Antibody variants against an Spx regulatory protein

The target was an RNA polymerase-binding regulatory protein from Lactobacillaceae, in the Spx subfamily of the arsenate reductase (ArsC) family.

Target sequence: MIRLYTQSSCHSSRVARQWLEAHGIEFKEKNFSVDSPTVQDLKRILSLTEHGVDDIISARSKDYPEIAPKLPEMPLNEALKLLCDHPKLLRRPIIISDSKIQVGFNEDDIRQFIPRPVRRLKFNALLSRLDGNTGDHIINKRMVE

Starting antibody Fv, with heavy (HC) and light (LC) chains each numbered sequentially: VH: QVQLQESGPGLVKPSETLSLTCTVSGFSVSDGNWHWVRQAPGKGLEWLGVINTRRITNYNTPFTSRLTISVDTSKNQFSLKLSSVTAADTAVYYCARIDALDVDHWGQGTLVTVSS VL: EIVLTQSPDFQSVTPKEKVTITCRASQSVGMNLHWYQQKPDQSPKLLIKHASTLESGIPSRFSGSGSGTDFTLTINSLEAEDAATYYCQQMYAVPSTFGQGTKLEIK

All structures and outcomes here were predicted by computer, with no laboratory measurement behind them.

The first trial, LC N32K, scored below the starting design, which remained the current lead. LC Asn32, in CDR-L1, had only grazed the target's Glu29. Although lysine could in principle pair with that acid, the variant could not be placed reliably on the target, leaving the cause unknown.

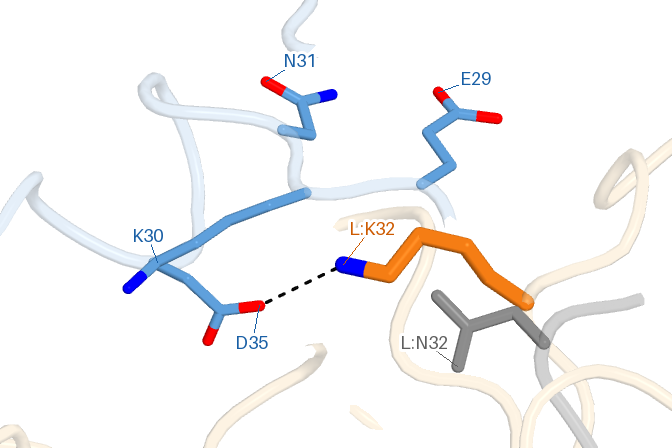
LC N32K is shown with the old side chain gray, the new one orange, and target residues Glu29, Lys30, Asn31 and Asp35 blue. Here and below, any dashes link polar atoms that lie close in one sampled model; the text follows the consensus of the predictions, so the two can differ.

HC D99Y, in CDR-H3, was inferior by the score. HC Asp99 had formed a salt bridge with the target's Lys30, despite lying near the target's like-charged Asp35 and Asp41. Losing that bridge may have been the cost, but the tyrosine model was too uncertain to tell.

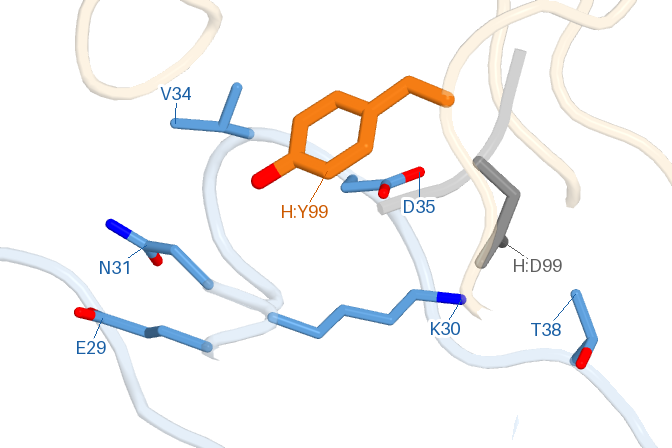
HC D99Y is overlaid on the earlier design's pose, near target residues Lys30, Asp35 and Thr38.

LC G30S scored far above the starting design and became the current lead. Glycine at this CDR-L1 position had made only slight contact with Glu21, on a target helix. Serine hydrogen-bonded to it, suggesting that the acidic side chain had been an unused partner for a donor such as a hydroxyl.

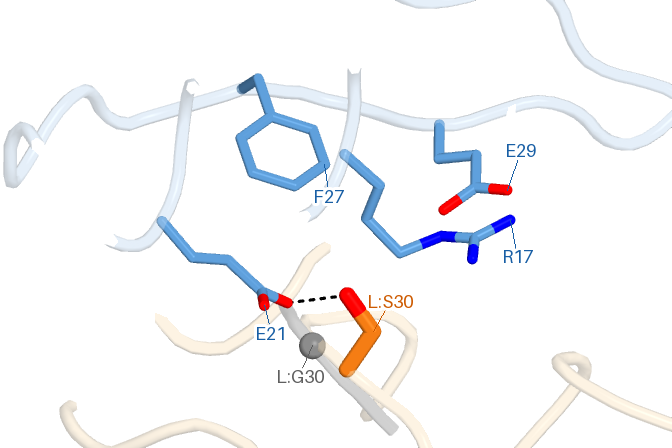
LC G30S appears with target residues Arg17, Glu21, Phe27 and Glu29.

The next trial, HC D31L + HC N33R + LC S52W, was predicted to destabilize the complex greatly. HC Asp31 and HC Asn33 had hydrogen-bonded to the target backbone at Val39 and Ser36, respectively, and LC Ser52 to the target's Glu26. The replacements put all these bonds at risk, but no dependable structure emerged, and no single mutation could be blamed.

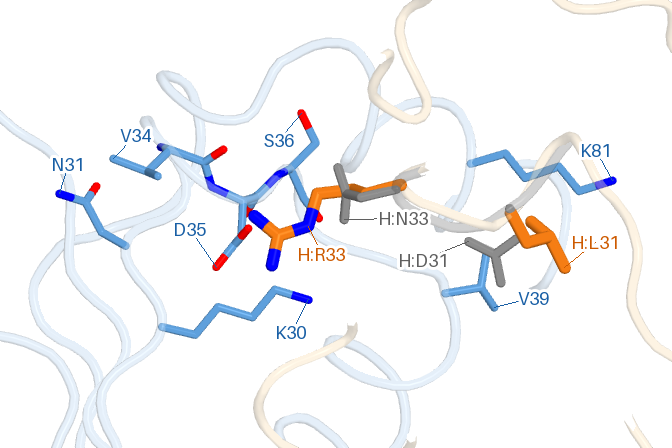
HC D31L + HC N33R is superimposed on the earlier design's pose, beside target residues Asp35, Ser36, Val39 and Lys81.

HC T53S + HC A100S + HC L101F was predicted to bind more tightly, and all three mutations were carried forward. HC Ser53 hydrogen-bonded to the backbone of the target's Cys84, which threonine had only brushed. HC Ser100 kept alanine's packing against the target's Lys30 and added hydrogen bonding to its Asp35. HC Phe101 gave up a backbone hydrogen bond to the target's Arg3, but covered the same strand residues as leucine (Arg3, Tyr5, Lys28 and Lys30), plus Glu29.

Elsewhere, HC Ile56 took over from HC Arg54 against the target's Pro87, while packing on the target's Asp85 and Phe27 was lost. The new hydroxyls and the broad ring were all plausible contributors, and the trial could not separate them.

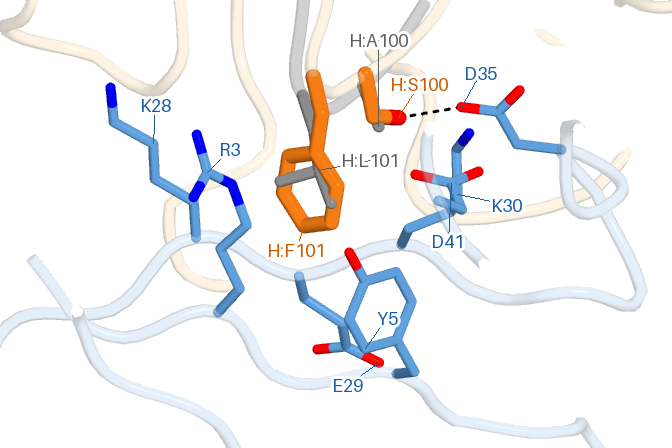
HC A100S + HC L101F is drawn with target residues Arg3, Tyr5, Lys28, Lys30 and Asp35.

LC S96L, in CDR-L3, was superior by the score and joined the current lead. Serine had made no consistent target contact, and leucine only just reached the target's Val34, which explained little. The benefit may have been indirect: HC Asp102 gained a salt bridge with the target's Arg44, and HC Arg54 returned to the target's Asp85 and Pro87 as HC Ile56 lost its contact.

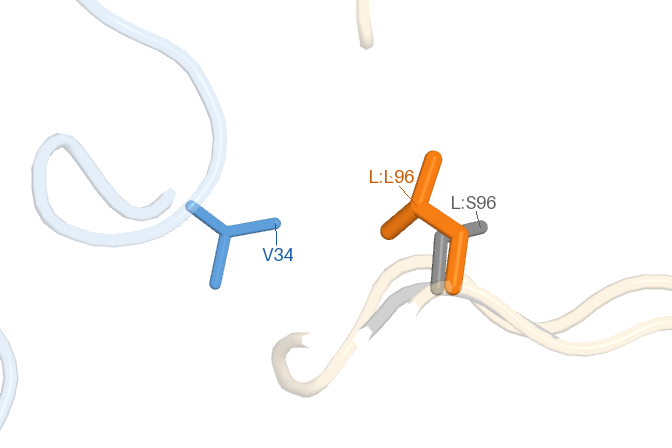
LC S96L is shown beside the target's Val34.

Tried alone, HC D31L scored far below the current lead. The CDR-H1 aspartate had rested against the target's Thr38 and Val39 and hydrogen-bonded to the Val39 backbone. Leucine's side chain cannot accept such a bond, and it lay against the target's Lys81 instead. HC Asn33 also lost its packing on the target's Asp35. New contacts elsewhere did not compensate, suggesting that the aspartate had anchored this loop.

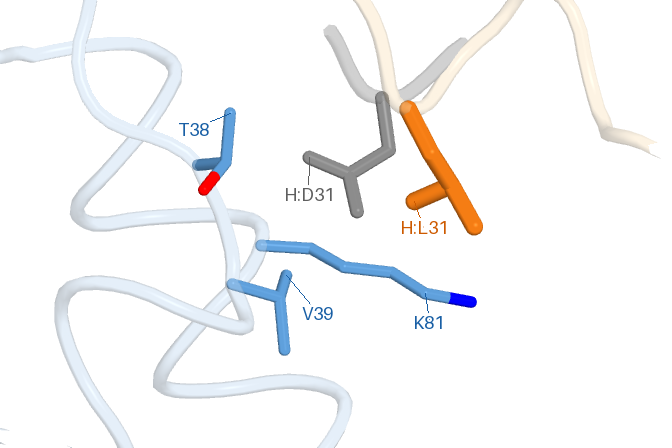
HC D31L appears with target residues Thr38, Val39 and Lys81.

In the same loop, HC N33K was predicted to bind more weakly. Lysine replaced asparagine's hydrogen bond to the target's Asp35 with a salt bridge, but also brought positive charge near the target's Lys30. Meanwhile, HC Asp31 left the target's Thr38 and Val39 to pair with its Lys81. Repulsion and the displaced aspartate may have outweighed the new salt bridges.

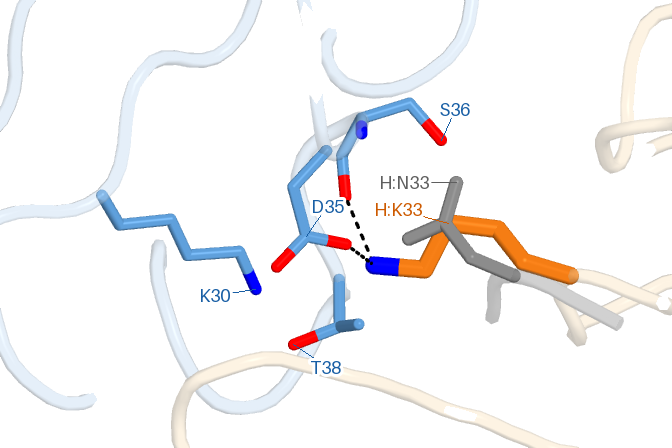
HC N33K is drawn among target residues Lys30, Asp35, Ser36 and Thr38.

The combination HC N52S + HC S100D + LC S30D was far inferior by the score. HC Ser52 lost asparagine's hydrogen bond to the target's Ser36. HC Asp100 placed a negative charge beside the target's Asp35, formerly serine's partner. LC Asp30 paired with the target's Arg14 in place of serine's bond to Glu21. The antibody also shifted, and HC Asp31 lost its hold on the target's Val39. Putting acids near acids probably hurt, though each mutation's share was unresolved.

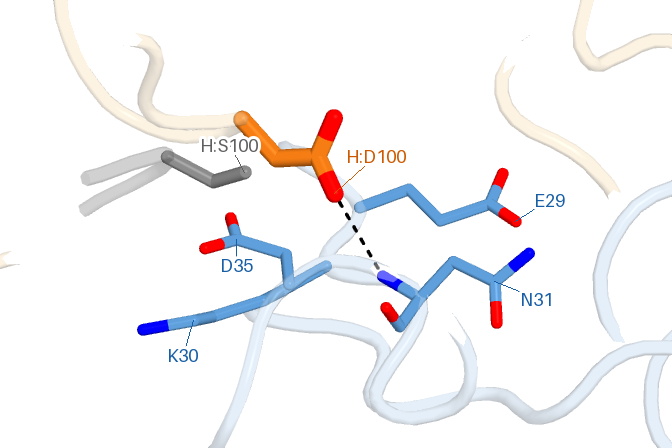
HC S100D is shown with target residues Glu29, Lys30, Asn31 and Asp35.

With HC F101Y + LC N32R + LC A93L, the design scored far below the current lead. HC Phe101 had packed broadly across the target's strands, whereas LC Asn32 and LC Ala93 had only skimmed the target's Glu29 and Val34, respectively. Each replacement was larger, so crowding was possible, but there was no trustworthy model in which to check.

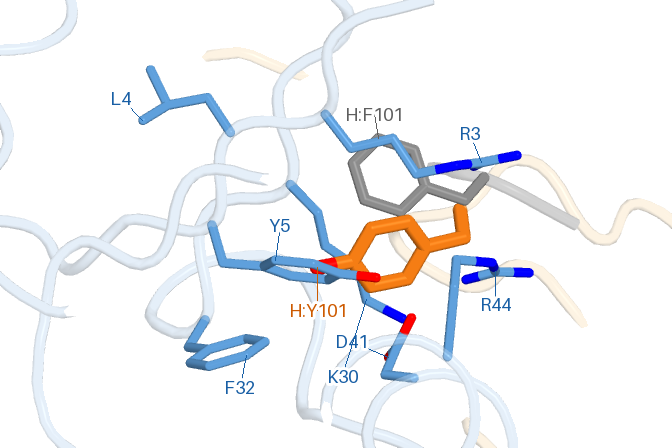
HC F101Y is laid onto the earlier design's pose, with target residues Arg3, Tyr5, Lys30, Asp41 and Arg44.

LC T53Q, in CDR-L2, scored about level with the current lead and was not kept. Like threonine, glutamine packed against the target's Lys28, and it also reached Met1 and hydrogen-bonded to Glu26. However, LC His50 lost its bond to the backbone of the target's Glu29, so the changes may have cancelled out.

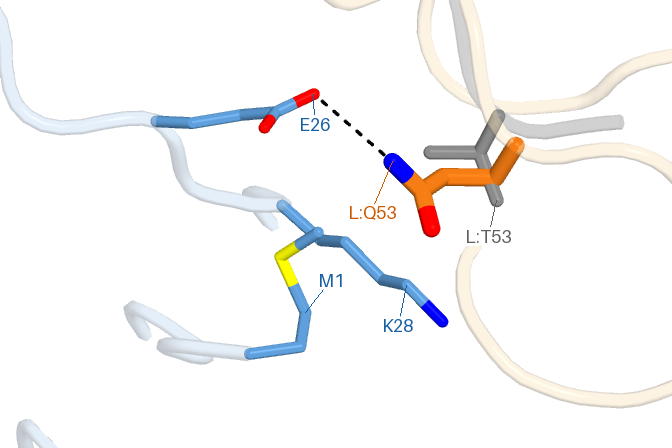
LC T53Q appears beside target residues Met1, Glu26 and Lys28.

HC S30Q + HC D99H + LC T53F was predicted to bind much more weakly. HC Gln30 lost serine's faint contact with the target's Lys81, while LC Phe53 extended threonine's packing from the target's Lys28 to Met1, Glu26 and Phe27. HC His99 hydrogen-bonded to the target's Lys30 but lacked aspartate's salt bridge. Together with HC D99Y, this suggested that the charge mattered, although the accompanying mutations prevented a firm conclusion.

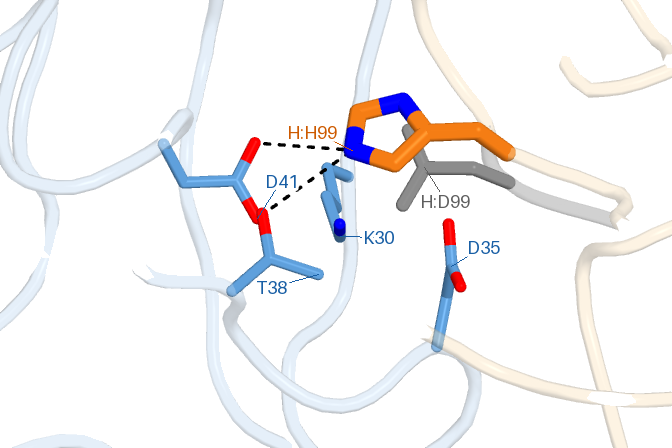
HC D99H is drawn with target residues Lys30, Asp35, Thr38 and Asp41.

The single mutation HC F101N was predicted to destabilize the complex severely. Asparagine hydrogen-bonded to the target's Arg3 and Asp41, but of phenylalanine's packing only the contact with Lys30 survived. The salt bridge from HC Asp102 to the target's Arg44 also disappeared. The target's tyrosine ring and the long carbon stems of its lysines and arginine seemed to favor a large nonpolar partner, despite the charges at their tips.

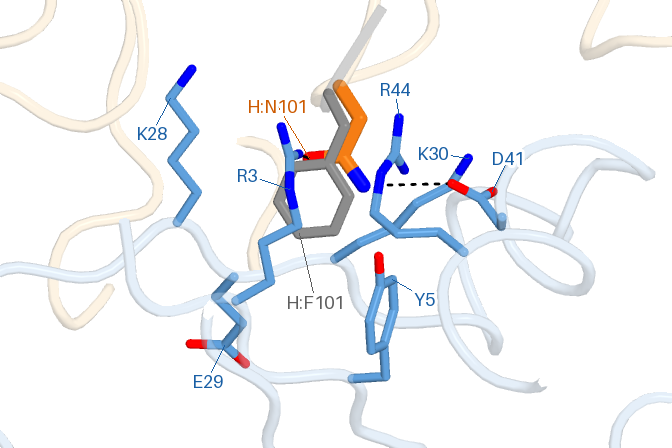
HC F101N is shown among target residues Arg3, Tyr5, Lys28, Lys30, Asp41 and Arg44.

LC S30K left the score essentially unchanged, and the current lead kept its serine. Lysine turned the hydrogen bond to the target's Glu21 into a salt bridge, so either side chain apparently suited that acid. Elsewhere, HC Ser53 gained a hydrogen bond to the target's Asp85, while CDR-H1 lost packing on the target's Thr38 and Asp35, perhaps offsetting any gain.

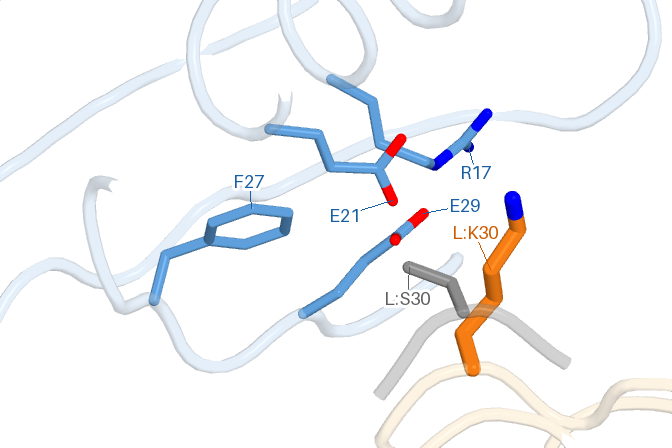
LC S30K appears with target residues Arg17, Glu21, Phe27 and Glu29.

The best design of the series carried HC T53S + HC A100S + HC L101F + LC G30S + LC S96L. It scored far above the start, and its interface was predicted with confidence.

Final sequence: VH: QVQLQESGPGLVKPSETLSLTCTVSGFSVSDGNWHWVRQAPGKGLEWLGVINSRRITNYNTPFTSRLTISVDTSKNQFSLKLSSVTAADTAVYYCARIDSFDVDHWGQGTLVTVSS VL: EIVLTQSPDFQSVTPKEKVTITCRASQSVSMNLHWYQQKPDQSPKLLIKHASTLESGIPSRFSGSGSGTDFTLTINSLEAEDAATYYCQQMYAVPLTFGQGTKLEIK

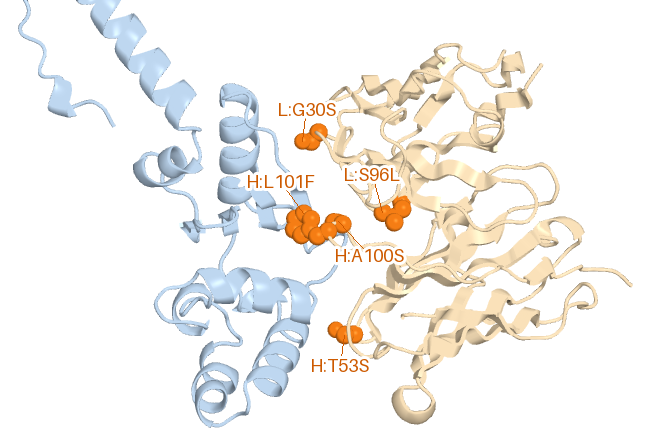
The whole final complex shows the target in pale blue, the antibody in pale orange, and side chains that differ from the start as orange spheres.

Against this target, the predictions favored an interface carried largely by the heavy chain. In CDR-H3, that meant a large hydrophobic side chain at HC 101 over the target's strands, an acid at HC 99 facing its Lys30, and a small neutral residue at HC 100 beside its Asp35. Along the target's Asp35 to Val39 stretch, the preferred partners were short hydrogen-bonding residues: HC Asp31, HC Asn33 and, less certainly, HC Asn52. On the light chain, they favored serine or lysine at LC 30, facing the target's Glu21, and leucine over serine at LC 96.

The predictions argued against leucine at HC 31, tyrosine at HC 99, a small polar residue at HC 101, and lysine at HC 33 or LC 32. New acids near the target's Asp35 or Glu21 also looked unfavorable, though they were tried only in combination. An added hydrogen bond or salt bridge often brought no predicted benefit when existing contacts were lost along with it.